Client: The target is the response regulator receiver domain-containing protein from Faunimonas pinastri.

Target sequence: MMAAVDMVEDMGYRVLEAPNAGKALSHLSDGQTIDILLTDVNLPDLRGPELAARAREMHPGLPVVFATGYPMSVPPELADAPTAVVNKPYWEEDLRKALETVSAR

Starting nanobody sequence: QVQLQESGGGLVQAGSSLRLACAATGSTSTIEYMGWYRQAPGKQRGMVAIIDSGGRTNYADSVKGRFTISRDNAKNTVYLQMNSLKPEDTATYYCHAAKLIPEPNIQILLTYWGQGTQVTVSS

Predicted complex (target, then binder):
Amino acid sequence: MMAAVDMVEDMGYRVLEAPNAGKALSHLSDGQTIDILLTDVNLPDLRGPELAARAREMHPGLPVVFATGYPMSVPPELADAPTAVVNKPYWEEDLRKALETVSAR
Amino acid sequence: QVQLQESGGGLVQAGSSLRLACAATGSTSTIEYMGWYRQAPGKQRGMVAIIDSGGRTNYADSVKGRFTISRDNAKNTVYLQMNSLKPEDTATYYCHAAKLIPEPNIQILLTYWGQGTQVTVSS
């Protein structure tokens, strides 16, 4: 199975990688245009939902896609913008559909 | 597609009450959350109250005890009863809906907003 970065690049996205929430937040604060946050739920330094909430403080309305190995509901704190949950293991088309649907106007 | 239409805003004196209503039309069968957000000039839009399909509510601290959200699932309508209004409650109030789209192996939550209704509370 292809790594997530490779899948997303093959779909035509420009990817900024982050190994943890701290690096992801650094990218979000750099003034770069960020269109979608794709995150695991379990990160070394922060939970994915907490990262998403912080990201939306900086970028209101930012679409978020969670990749998770366990069942997850979108918490009410994250219901203010498009959000998707993709269950692991997933195929490229699962991830593509999530990304395309949350970023559609 | 979901369309949201707010009603019930207006100008009132401090201490008064208002009731906002918002009707959802279109593809409404999987709306999981409905709620109200507000935005005052120069501020970001913030959550006021949210209610899920099972009736569980969440309120901003600034409105707890004064505002009550309720939902009529048969009519796809959400209401906000606003009591003991303060000048600080002055804002454009936006109806919000979040629709859950179940797919094999993914869950997608899409969000929809109304056009907004003005609430002005004079001292």

Consultant: The structures and binding effects discussed here are computed, so experiments might tell a different story.

Client: Numbering each chain sequentially, what happens when the nanobody gets Y33Q and L110F?

Consultant: The pair is predicted to diminish binding. In CDR1, Tyr33 hydrogen-bonds to the backbone of the target's Val74 and rests against Pro76 and Ala79 in the same loop. In CDR3, Leu110 touches the target's helical Thr101. The variant cannot be placed reliably, and either mutation could be responsible.

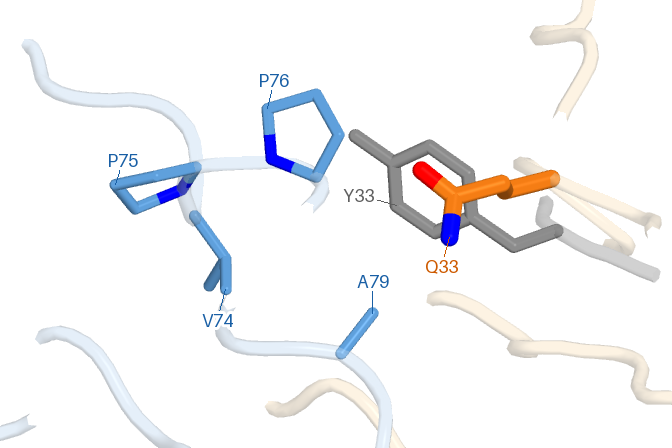
Y33Q is shown near target Val74, Pro75, Pro76 and Ala79, with the old side chain gray, the new one orange and target residues blue. Each close-up shows one of several predicted models, with close polar atoms joined by dashes; the discussion ignores those that don't recur across predictions.

Client: How does P104Y in CDR3 fare?

Consultant: The modelled interaction stays about the same. Pro104 only grazes the target's Asp94, so there may be little to lose. The tyrosine variant's placement is uncertain, and the starting design remains the current lead.

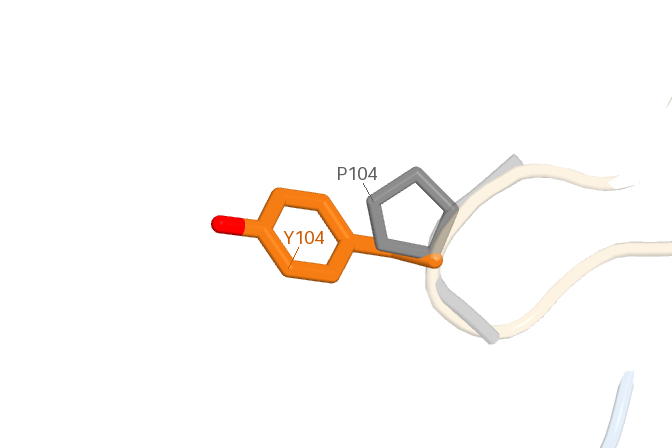
P104Y is shown with no target residue close enough to draw.

Client: What about N105D with L109G, both in CDR3?

Consultant: The modelled interaction gets weaker. Asn105 hydrogen-bonds to the target's Asp94 and the backbone of Asn87. Leu109 packs against target Val74, Ala79 and Thr83, and pairs its backbone with Thr83 on a strand. No dependable pose emerges. Aspartate might repel Asp94, while glycine removes a hydrophobic side chain, but this trial cannot separate the effects.

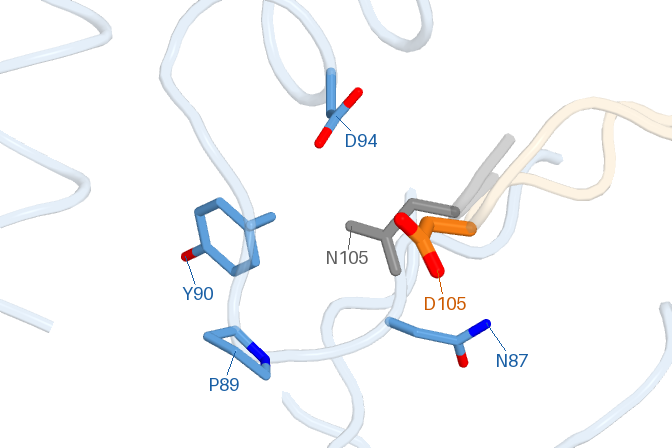
N105D is shown with target Asn87, Pro89, Tyr90 and Asp94.

Client: And Y33T by itself?

Consultant: It is predicted to diminish binding, and the variant's position on the target is unresolved. Threonine has a hydroxyl, as tyrosine does, but is probably too short to reach the target's Val74 backbone while covering Pro76 and Ala79.

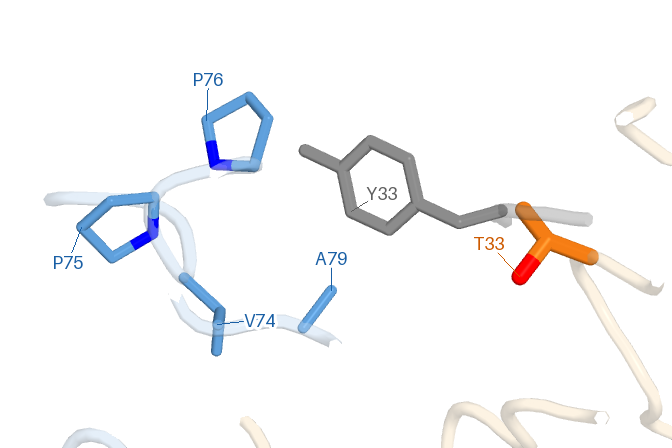
Y33T is shown beside target Val74, Pro75, Pro76 and Ala79.

Client: What do Q107W and L109Q do together?

Consultant: They make the modelled interaction weaker. Gln107 in CDR3 hydrogen-bonds to the backbone of the target's Met72 and pairs its own backbone with Val85. Tryptophan may be too bulky there, and glutamine at 109 puts a polar group where leucine meets a largely nonpolar patch. With no trustworthy pose, both explanations are tentative.

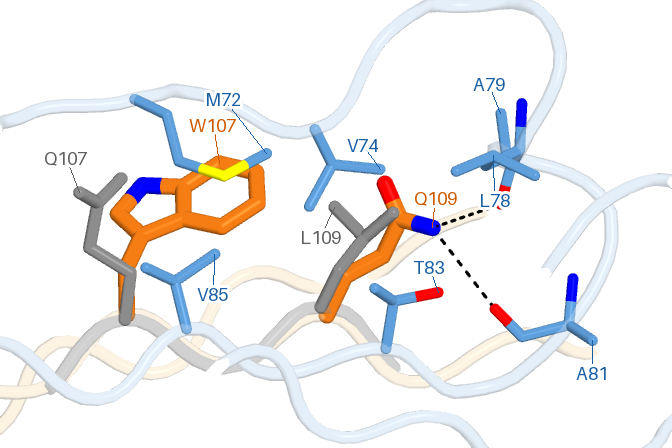
L109Q and Q107W are shown among target Met72, Val74, Leu78, Ala79, Ala81, Thr83 and Val85.

Client: Suppose the trial is N105L plus L109P.

Consultant: That combination is predicted to diminish binding, and its contacts cannot be read with confidence. Leucine cannot make the side-chain hydrogen bonds open to Asn105. Proline lacks a backbone NH, so it could disrupt the pairing of position 109 with the target's Thr83. Either might account for the decline.

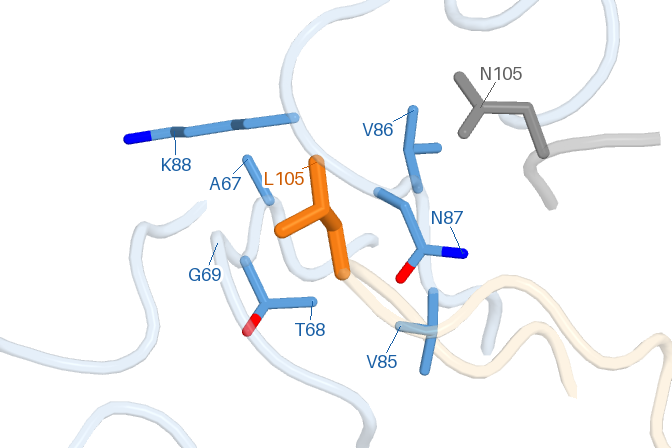
N105L, with the variant laid onto the earlier design's pose, is shown near target Ala67, Thr68, Gly69, Val85, Val86, Asn87 and Lys88.

Client: How does Y33G compare with the current lead?

Consultant: The modelled interaction is weaker, with no settled arrangement on the target. Glycine offers neither a ring to cover the target's Pro76 and Ala79 nor a hydroxyl to reach Val74. As with threonine, the likely cost is losing tyrosine's reach and surface.

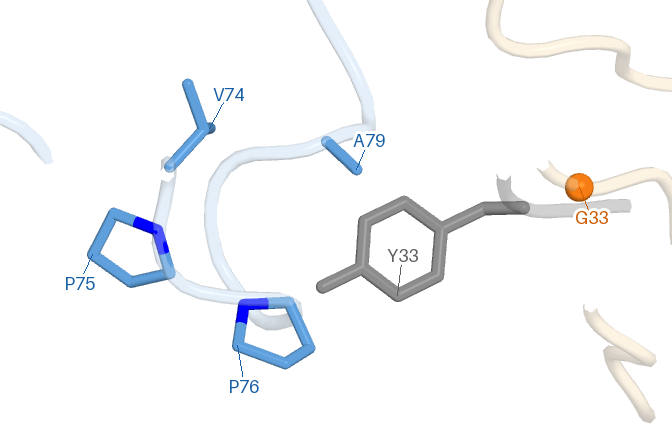
Y33G is shown alongside target Val74, Pro75, Pro76 and Ala79.

Client: What comes of N58Y in CDR2?

Consultant: This mutation is predicted to boost binding greatly. Asn58 only brushes the target's Pro76, whereas Tyr58 packs against it. Aromatic faces sit well against proline rings, which plausibly explains the gain, and Pro76 now contacts both Tyr33 and Tyr58 of the nanobody. This design becomes the current lead.

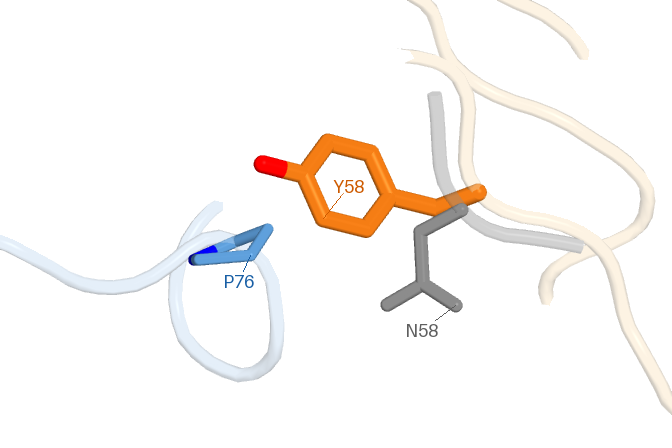
N58Y is shown next to target Pro76.

Client: What does T111W do in CDR3?

Consultant: The modelled interaction gets much weaker. Thr111 lies against Asp80 and Ala81 in the target's loop, and the tryptophan variant finds no convincing fit. I infer that this spot has too little room for so large a side chain.

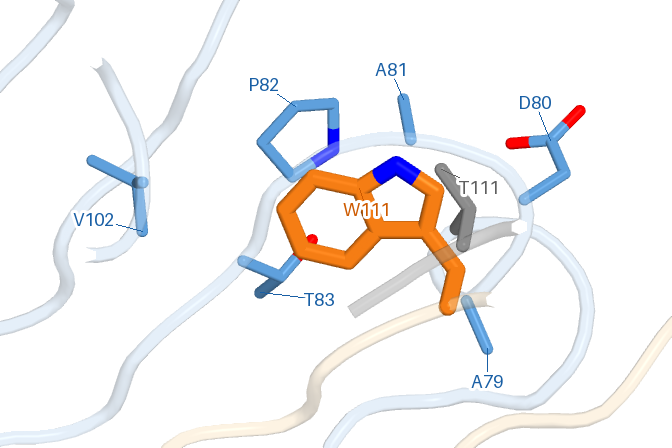
T111W is shown with target Ala79, Asp80, Ala81, Pro82, Thr83 and Val102.

Client: And if the current lead gets Y58I?

Consultant: That is predicted to diminish binding. Ile58 still touches the target's Pro76, and the nanobody's framework Trp113 picks up packing on Asp80, so the contacts alone do not explain the drop. A flat ring may simply cover proline better than a branched side chain does. Tyr58 stays.

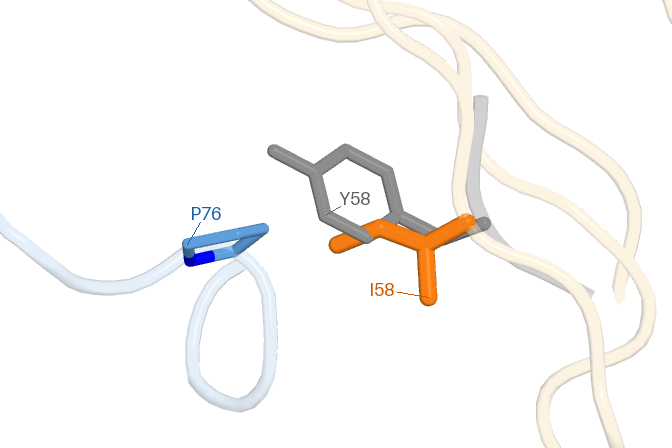
Y58I is shown beside target Pro76.

Client: How about Y58S together with L109I?

Consultant: Predicted binding diminishes sharply, and the pose becomes doubtful. Serine removes the ring that lies on the target's Pro76. Isoleucine stays hydrophobic but branches nearer the backbone, so it may fit target Val74 and Ala79 differently from leucine. The earlier results at 58 make serine a suspect, without clearing isoleucine.

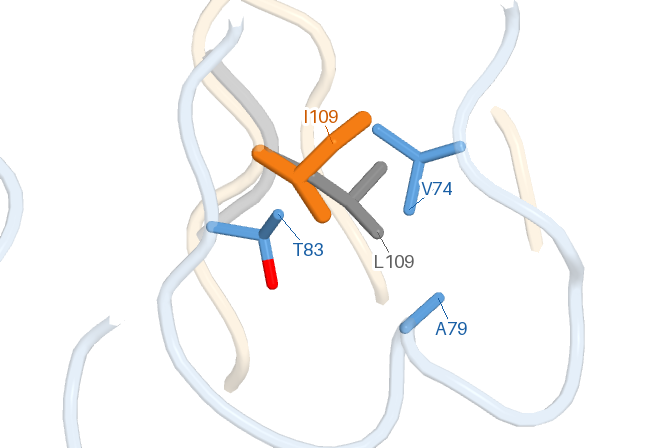
L109I is shown with target Val74, Ala79 and Thr83.

Client: What is the result of Y33S and I106T?

Consultant: The modelled interaction becomes far weaker. In the current lead, Tyr33 covers target Pro75 as well as Pro76 and Ala79. Ile106 in CDR3 sits between the target's strand and helix, against Val86, Asp94 and Lys97. The variant has no reliable pose, but both replacements are smaller and more polar, so lost packing at either site is plausible.

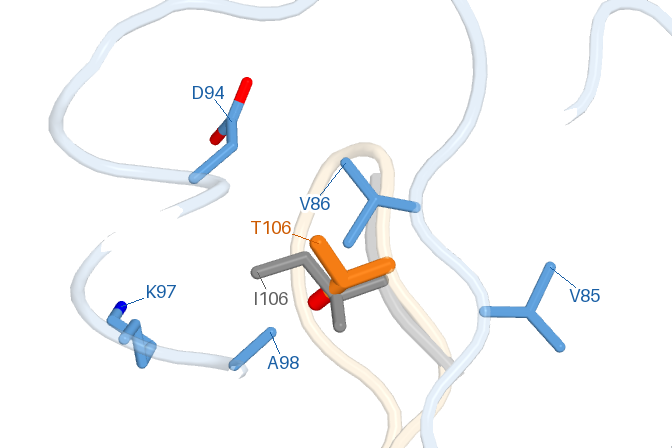
I106T is shown among target Val85, Val86, Asp94, Lys97 and Ala98.

Client: Does S29G in CDR1 make a difference?

Consultant: It is predicted to leave binding essentially unchanged. Neither serine nor glycine keeps a consistent contact with the target, which fits that result. The current lead retains Ser29.

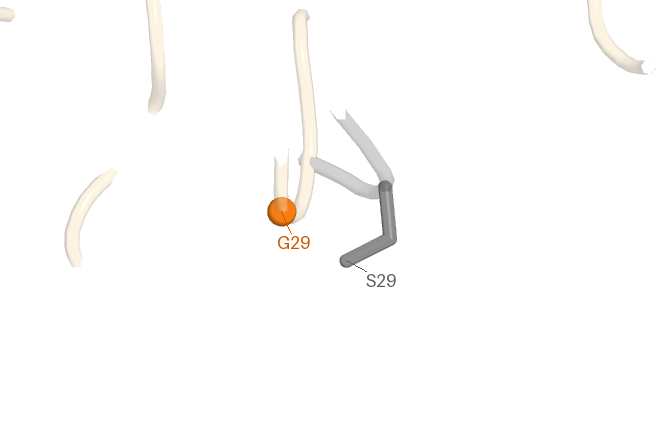
S29G is shown without target residues, as none is near enough.

Client: What happens with T57P and T111P?

Consultant: Together they are predicted to boost binding. Position 57 in CDR2 has no lasting target contact before or after. Pro111 keeps threonine's packing on target Asp80 and Ala81 and adds Pro82. The nanobody's Leu110 also reaches Pro82, and Trp113 settles against Asp80.

A compact, rigid proline may suit the spot where tryptophan fares badly, although Pro57 could contribute by shaping CDR2. Both mutations enter the current lead.

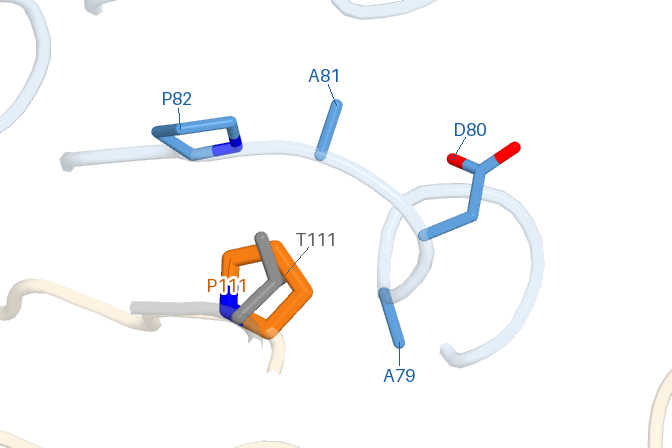
T111P is shown with target Ala79, Asp80, Ala81 and Pro82.

Client: How does S29G fare when combined with K99E in CDR3?

Consultant: The modelled interaction gets stronger. Neither position touches the target persistently, though the nanobody's Gln107 gains packing on target Val85. Since S29G alone makes no difference in an earlier design, the charge reversal at 99 is the likelier contributor, but the contacts do not show how. Both mutations are carried forward.

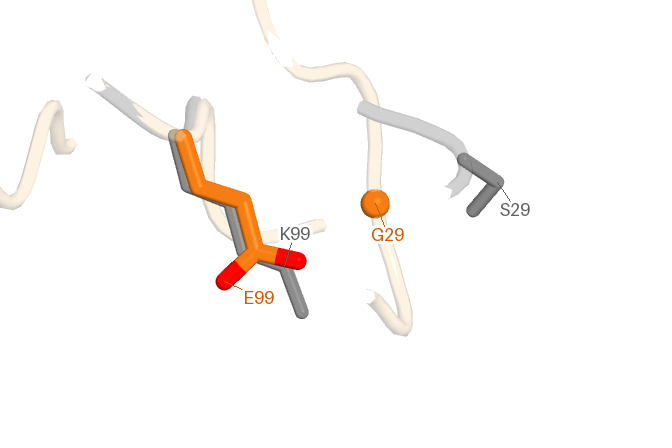
S29G and K99E are shown with the old binder laid onto the new pose and no target residue close enough to draw.

Client: What about Y33M?

Consultant: Methionine there is predicted to diminish binding. It still packs on the target's Pro76, but loses tyrosine's contacts with Pro75 and Ala79 and the hydrogen bond to Val74. The nanobody's Gln107 also loses its hydrogen bond to the Val74 backbone. A long hydrophobic side chain apparently cannot replace a ring tipped with a hydroxyl.

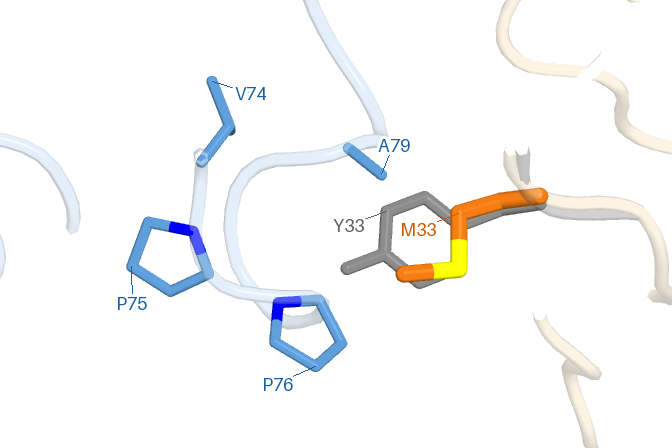
Y33M is shown near target Val74, Pro75, Pro76 and Ala79.

Client: And G29S with Q107P?

Consultant: The modelled interaction gets considerably weaker. Pro107 retains packing and a backbone hydrogen bond with the target's Val85, but loses glutamine's bonds to the backbones of Met72 and Val74. The nanobody's Ile108 gains contact with target Ala84, while Tyr33 slips off Pro75 and Ile106 off Val86. Position 29 still makes no stable contact, and the reverse swap is neutral on its own, so Pro107 is the more probable cause.

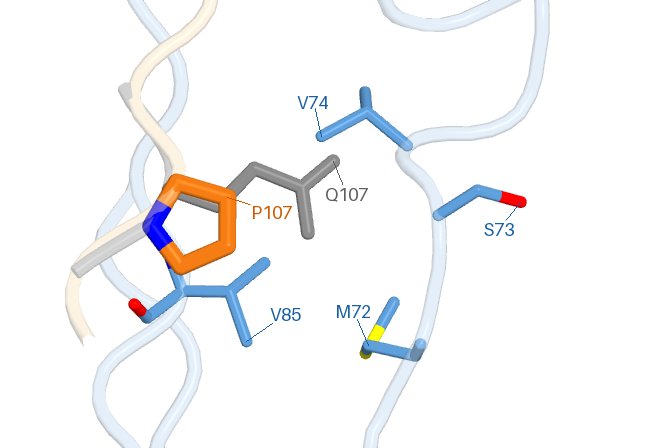
Q107P is shown with target Met72, Ser73, Val74 and Val85.

Client: Which design comes out best overall?

Consultant: The one carrying S29G, T57P, N58Y, K99E and T111P. Its predicted binding is much stronger than the starting design's, though the modelled interface is only moderately certain.

Final sequence: QVQLQESGGGLVQAGSSLRLACAATGSTGTIEYMGWYRQAPGKQRGMVAIIDSGGRPYYADSVKGRFTISRDNAKNTVYLQMNSLKPEDTATYYCHAAELIPEPNIQILLPYWGQGTQVTVSS

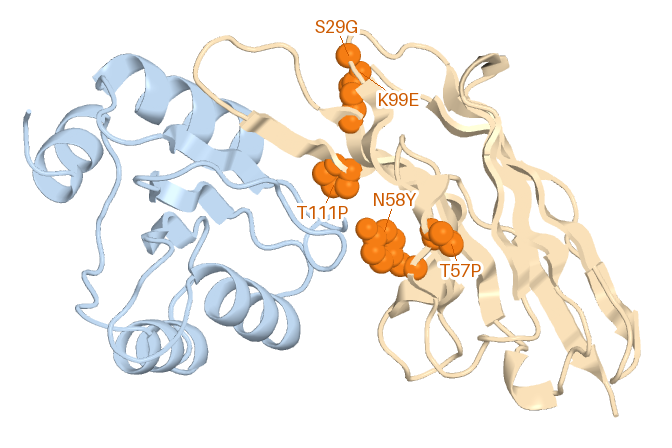
The whole final complex is shown with the target pale blue, the binder pale orange and the side chains that differ from the start as orange spheres.

Client: What does this target want from a binder?

Consultant: The predictions favor aromatic cover for the target's loop around Pro76. The nanobody's Tyr33 supplies both packing and a hydrogen bond to Val74, and Tyr58 adds another ring, with Ile50 also touching Pro76. Further along that loop, the nanobody's His96 bonds to the Ala79 backbone, Tyr37 and Trp113 meet Asp80, and compact Pro111 lies against Asp80, Ala81 and Pro82.

They also favor a CDR3 that runs along the target's strand, pairing its backbone with Val85 and Thr83. The best design has a hydrogen-bonding glutamine at 107 and hydrophobic side chains at 106, 108, 109 and 110, while its Glu103 forms a salt bridge with the target's Lys97. Evidence for these CDR3 side chains is less direct, since they change only in pairs or not at all.

The predictions argue against replacing either tyrosine, at 33 or 58, with a smaller or nonaromatic residue, and against tryptophan's bulk at 111. More tentatively, they disfavor proline at the strand-pairing positions 107 and 109, and small or polar side chains at 106 and 109.